User: A PDZ domain offers a groove where a partner strand must satisfy exposed backbone hydrogen bonds while fitting its side chains against a neighbouring helix. How does a 64-residue minibinder meet that problem in a PDZ domain-containing protein from hard ticks (Ixodidae)?

The target is: MDGRMRVTVRRTKPVLGIAIEGGNNTSQQLPRIISIHDSGAASEAGGLQTGHVILEVQGVSTRRMSHGHVAKMIADAYYGSPGGVSLLVGQGPARPRRQSVMIVDD

The starting binder is: GKKYEINYIEILIVSPDSLLAEVEIIDENGERENYELEFPYKDIDLDNFSEDDVIEKLKEILKQ

In silico complex, binder last:
């Protein structure tokens, strides 16, 4: 599929440094990168961008993975070896920001 | 109860053992509060974990 690319983030730093949203258990069914921290290995490696949808982790499709499983699989891969984590990413649709409200009972 | 606007929630992959949630909320007076919440993988239901779990934990902290 056009626009897809495979990015490997080797374990060159103590922290991977990505934030993700989404997963099969959420309204954003495919996980998406929402921030990349300047101090982390992901920023240093290059290739990943905010807005990228994560299509595979370590060659395994994310289509049926919950948010928690995707996050843990990425963490296990990155922190488990110097080879780091391999992600297949693609362009995702723009996501409008929504403000959420919560009410705390006294 | 007290009403808060959630400015952002970021769920970060920063350690082998836990997820870290960074949250900024805004109270009714427009004042910002920042929280860092840790969710060890052993303590969460990976099949169902989402931003809702972060919000629920934050609500419990704010009730005190």
């Amino acid at each position: 599929m056009d626009g897809r690319m495979r990015v490997t983030v080797r374990r060159t730093k103590p922290v991977l440094g990505i934030a993700i949203e989404g997963g099969n258990n959420t309204s954003q069914q495919l996980p998406r990168i929402i921030s990349i921290h300047d101090s982390g290995a992901a920023s240093e490696a290059g290739g990943l961008q905010t807005g990228h949808v994560i299509l595979e982790v370590q060659g395994v499709s994310t289509r049926r993975m919950s948010h928690g499983h995707v996050a843990k699989m990425i963490a296990d891969a990155y922190y488990g070896s110097p080879g780091g984590v391999s992600l297949l990413v693609g362009q995702g649709p723009a996501r409008p920001r929504r403000q959420s409200v919560m009410i705390v009972d006294d | 109860g007290k009403k808060y606007e959630i400015n952002y929630i970021e769920i970060l992959i920063v350690s082998p053992d836990s997820l870290l949630a960074e949250v900024e909320i805004i109270d009714e007076n427009g004042e910002r509060e920042n929280y860092e919440l840790e969710f060890p993988y052993k303590d969460i239901d990976l099949d169902n974990f989402s931003e809702d779990d972060v919000i629920e934990k934050l609500k419990e902290i704010l009730k005190q």

Reply: Its first strand pairs with the groove and continues along the target's C-terminal tail. All structures and binding effects here are computed, not measured. Each mutant is compared with the template, the best design so far, and every swap is in the binder.

User: Summarise what p.Gly1Ser does to binding.

Reply: Predicted binding is greatly enhanced, and this becomes the template. At the binder's N-terminus, glycine only grazes the target's tail, whereas serine rests against target Asp105. Two contacts elsewhere disappear, so the contacts hardly explain so large a gain.

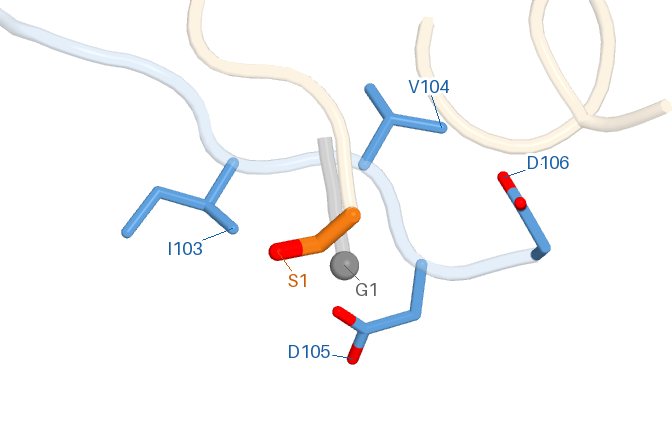
The p.Gly1Ser swap near target Val104 and Asp105, with the old side chain gray, the new orange and target residues blue. Each close-up shows one of several predicted models, with close polar atoms joined by dashes; the text goes by what most predictions agree on, which may be fewer bonds.

User: Sort p.Glu5Arg/p.Ile9Val/p.Val14Tyr/p.Pro16Arg: stronger, weaker or unchanged?

Reply: Stronger in the prediction, so all four carry forward. On the first strand, Arg5 gains contact with target Gln99, Val9 stays peripheral, and Tyr14 loses valine's contact with target Val15 but keeps the backbone hydrogen bond to target Tyr79. In the following loop, Arg16 lies against that tyrosine as proline did. No single swap can take the credit.

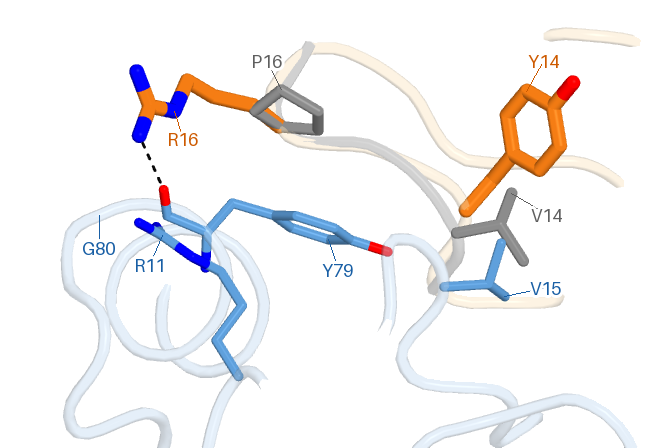
The p.Val14Tyr/p.Pro16Arg swaps near target Val15 and Tyr79.

User: Explain what p.Tyr41Phe does to binding.

Reply: It enhances predicted binding and joins the template. Both rings reach from a binder loop to Ala71, Lys72 and Ala75 on the target's helix. Those methyl groups and the lysine's hydrocarbon stem probably suit a ring with no hydroxyl to desolvate.

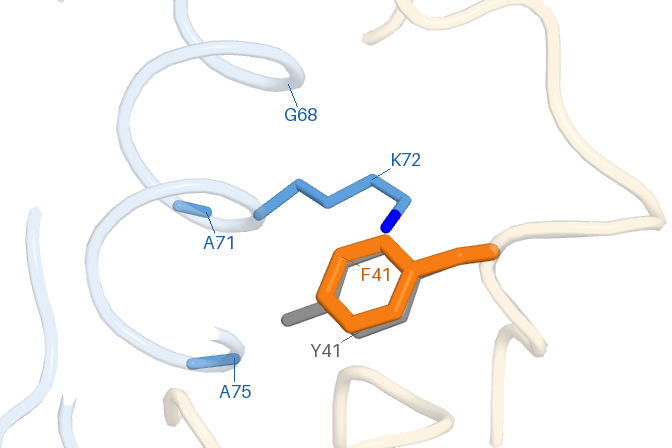
The p.Tyr41Phe swap beside target Ala71, Lys72 and Ala75.

User: Is binding preserved, improved or reduced following p.Glu10Arg/p.Ser15Gly?

Reply: Sharply reduced, as modelled. In the first strand, Arg10 touches target Ala19 and Ile34 but loses glutamate's hydrogen bond to target Ser35. Position 15 makes little contact either way, though glycine may loosen the strand's end. Either swap could be responsible.

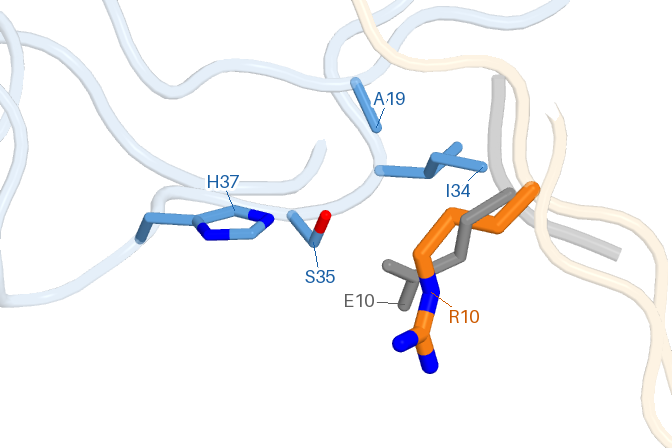
The p.Glu10Arg swap near target Ala19, Ile34 and Ser35.

User: Is p.Phe41Ser an improvement on the template?

Reply: No, it is predicted to be a large step backward, with no reliable binding arrangement. Small, polar serine presumably cannot cover the helix patch as phenylalanine does.

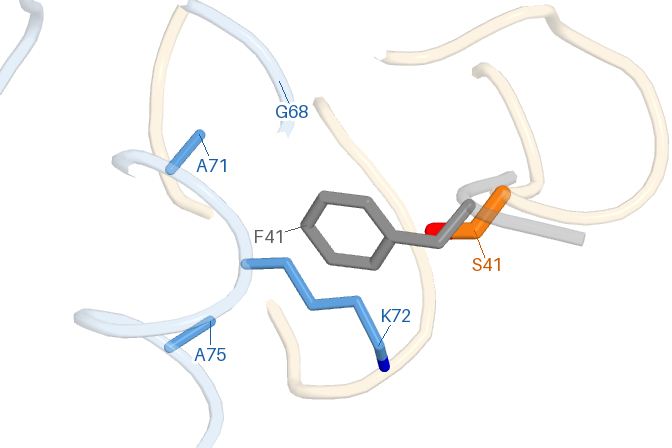
The p.Phe41Ser swap beside target Ala71, Lys72 and Ala75.

User: I only have budget for mutants that improve binding. Does p.Leu46Gln/p.Phe49Lys/p.Ile55Lys/p.Lys63Gln qualify?

Reply: It doesn't; predicted binding falls steeply, and the complex cannot be placed with confidence. In the template, loop residues Leu46 and Phe49 cover the start of the target's helix, while the binder's helix sets Ile55 against target Met102 and leaves Lys63 at the margin. Making three hydrophobic contacts polar at once is the likely cost.

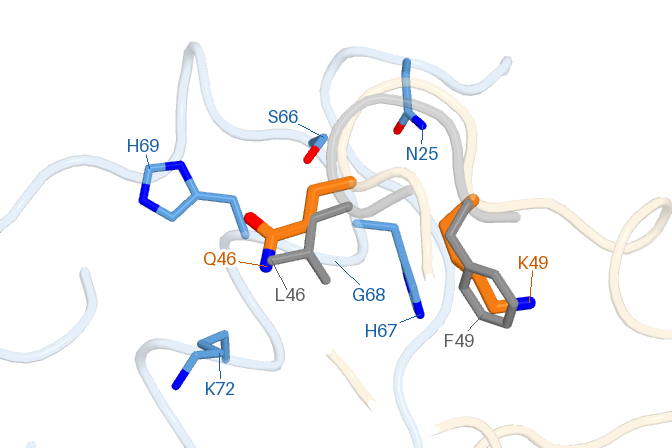
The p.Leu46Gln/p.Phe49Lys swaps near target His67, Gly68 and His69.

User: Summarise the consequence of p.Lys59Arg.

Reply: Predicted binding is essentially unaltered, so the template stands. This helix position gives up lysine's contact with target Met102, and arginine merely brushes target Val104. That lysine contact appears dispensable.

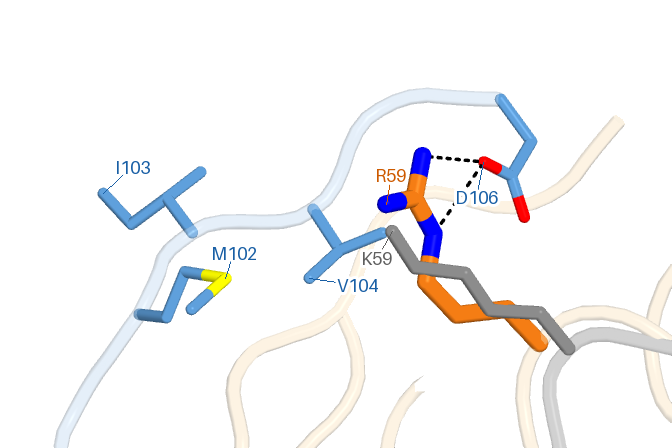
The p.Lys59Arg swap near target Met102 and Val104.

User: Which bin does p.Phe49Met fall into: stronger, weaker or unchanged?

Reply: Much weaker, by prediction. The loop keeps its backbone hydrogen bond to target Asn25 but loses the side-chain contact with target His67. A flat ring probably fits against that imidazole better than flexible methionine does.

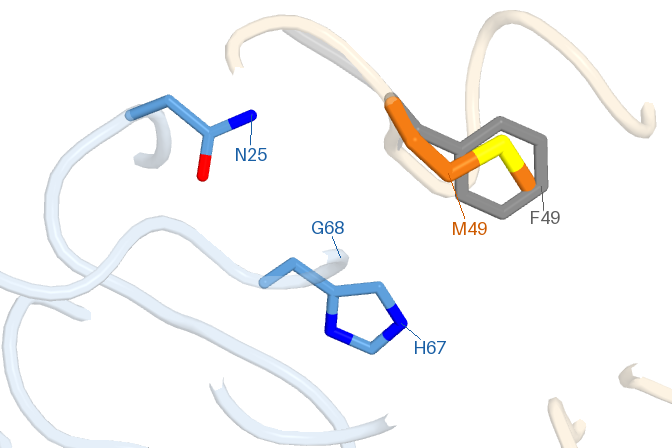
The p.Phe49Met swap near target Asn25 and His67.

User: What does p.Lys3Gln/p.Tyr4Ile/p.Val9His/p.Phe41His do to binding?

Reply: It severely impairs predicted binding, leaving no trustworthy pose. In the template, Lys3 touches target Val101, Tyr4 covers target Met102 and Val104, and Val9 contributes little. Polar histidine at 41 would echo the serine result, but the four effects cannot be separated.

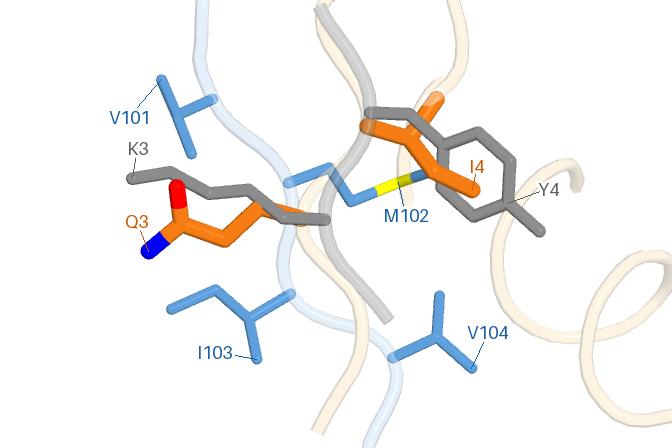
The p.Lys3Gln/p.Tyr4Ile swaps along target Val101 to Val104.

User: Does p.Lys3Phe/p.Ser15Met preserve, improve or reduce binding?

Reply: It reduces predicted binding. Position 3 shifts its contact from target Val101 to Ile103, while Met15, like serine, scarcely reaches the target. Binder Ile13 loses its backbone hydrogen bond to target Tyr79, and binder Arg16 nears the like-charged target Arg11; either might contribute.

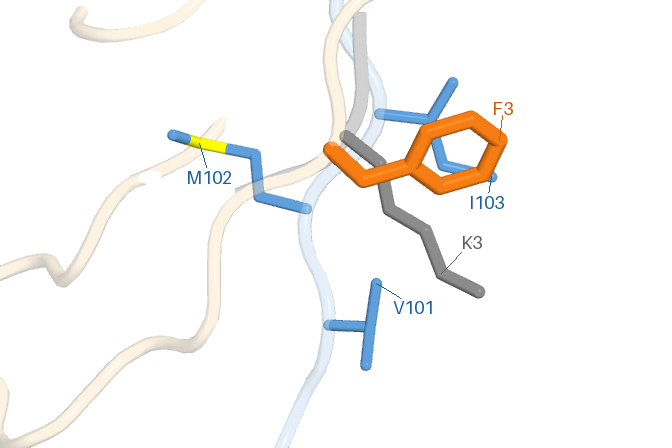
The p.Lys3Phe swap near target Val101 and Ile103.

User: Does p.Lys59Gly improve on the template?

Reply: No, the two are predicted to be roughly equal. Removing the side chain gives up its contact with target Met102, again suggesting that this position matters little.

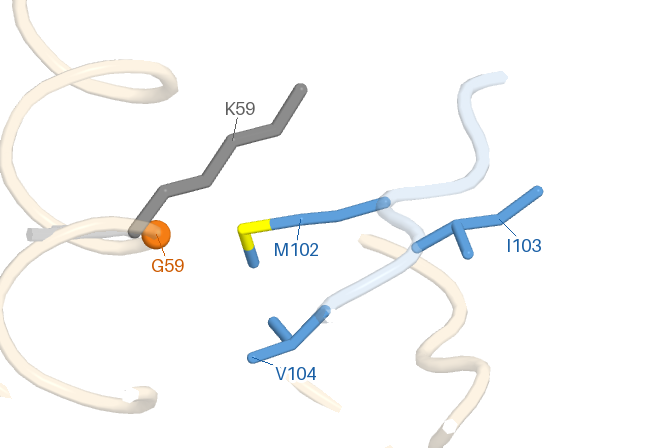
The p.Lys59Gly swap near target Met102 and Val104.

User: Would p.Glu10Lys/p.Leu12Trp earn a place in my budget?

Reply: It would; predicted binding goes up, and both swaps enter the template. In the groove strand, Trp12 keeps leucine's contacts with target Gly17, Ile18, Ala19 and His37 and adds Ser35 and Ile36. Lys10 trades the hydrogen bond to target Ser35 for packing. The broad indole plausibly helps, though it is not tested alone. Neither positive charge at 10 nor losing that bond seems enough to explain the earlier arginine mutant's drop.

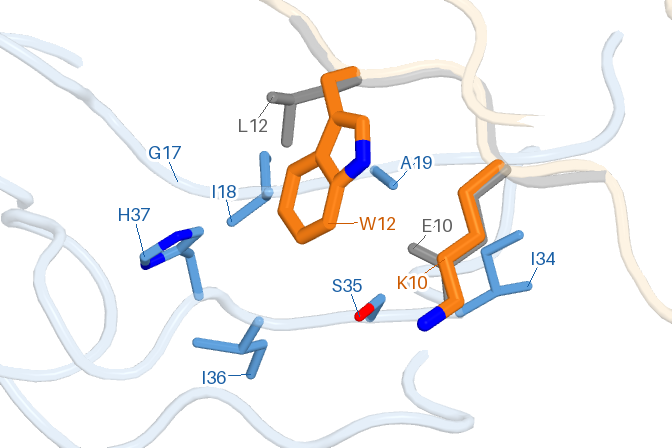
The p.Glu10Lys/p.Leu12Trp swaps near target Ala19, Ser35 and His37.

User: Summarise the effect of p.Arg5Lys/p.Tyr14Pro.

Reply: Binding is about the same in the prediction, and the template stays. Position 5 barely meets the target's tail with either residue. Pro14 keeps the hydrogen bond to target Tyr79, which uses the backbone and so apparently needs no particular side chain.

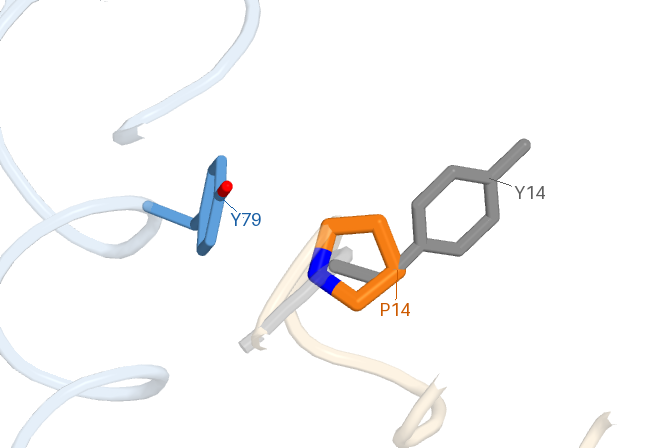
The p.Tyr14Pro swap beside target Tyr79.

User: Sort p.Val9Pro/p.Ile13Phe into stronger, weaker or unchanged.

Reply: Far weaker, as computed. Ile13 fills the pocket formed by target Leu16, Ile18, Ile20, Ala71, Ile74 and Ala75. Phenylalanine loses the Ala75 contact and the backbone pairing with Ile18, suggesting crowding. Pro9 remains peripheral but lacks an amide hydrogen and may distort the strand, whose pairing with the target's tail slips out of register. Both swaps are suspects.

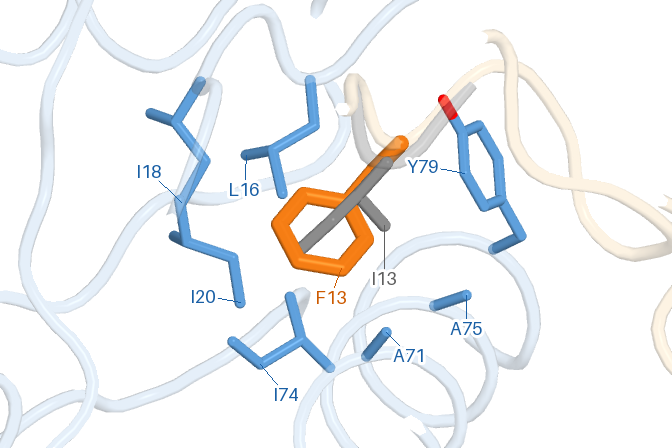
The p.Ile13Phe swap among target Leu16, Ile18, Ile20 and Ile74.

User: Explain what p.Lys3Phe does by itself.

Reply: It leaves predicted binding about unchanged and is not kept. The ring again exchanges target Val101 for Ile103. This points to Met15 as the earlier pair's liability, although the template has since changed.

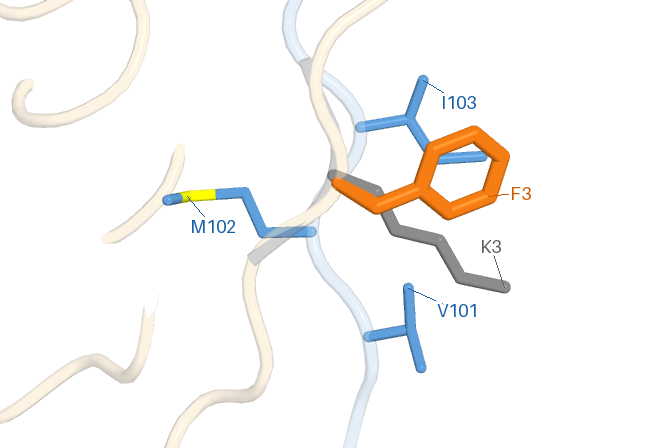
The lone p.Lys3Phe swap near target Val101 and Ile103.

User: Is binding preserved, improved or reduced with p.Phe41Val/p.Leu46Phe?

Reply: Greatly reduced, in the model. Phe46 keeps leucine's contacts with target Gly68, His69 and Lys72, but Val41 makes no lasting contact. Valine is probably too short to reach the helix, though Phe46 may share the blame.

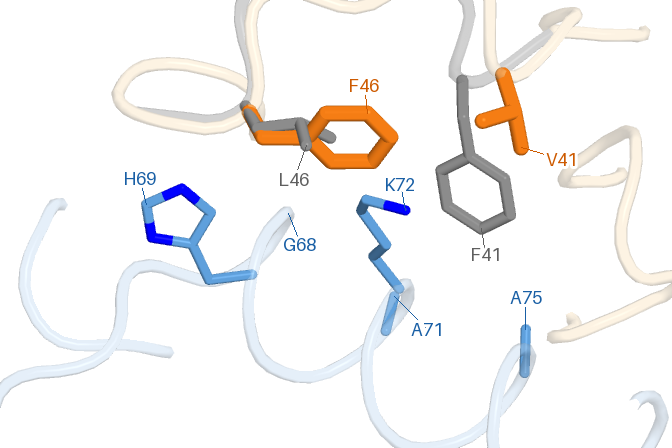
The p.Phe41Val/p.Leu46Phe swaps along target Gly68 to Ala75.

User: Which design comes out best, and what does this target want?

Reply: The best carries p.Gly1Ser/p.Glu5Arg/p.Ile9Val/p.Glu10Lys/p.Leu12Trp/p.Val14Tyr/p.Pro16Arg/p.Tyr41Phe. It is predicted to bind far better than the start, with a confidently modelled interface.

Its sequence is: SKKYRINYVKIWIYSRDSLLAEVEIIDENGERENYELEFPFKDIDLDNFSEDDVIEKLKEILKQ

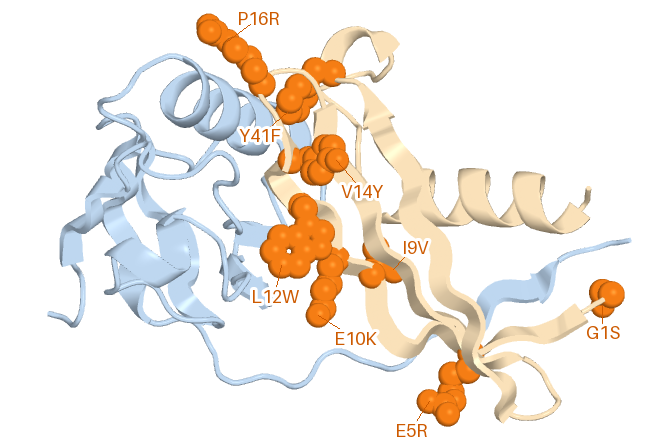
The final complex, with the target pale blue, the binder pale orange and side chains that differ from the start as orange spheres.

The predictions favor a continuous strand paired with both the target's groove and its tail. That strand places Ile13 in the hydrophobic pocket and Trp12, tested only alongside Lys10, across the neighbouring strands. Serine is preferred to glycine at position 1, for unclear reasons.

The clearest preferences are for phenylalanine at binder position 41, against target Ala71 and Ala75, and at 49, against target His67. Leu46 adds nonpolar cover on that helix, while Tyr4, Ile55, Leu58 and Leu62 shield target Met102 and Val104, though none is tested alone. Positions 3, 5, 14 and 59 look tolerant.

The predictions argue against small or polar residues at 41, methionine at 49, and making several hydrophobic contacts polar together. With less certainty, since these swaps come only in combination, they also disfavor replacing Ser15, proline at 9 and a bulky ring at 13.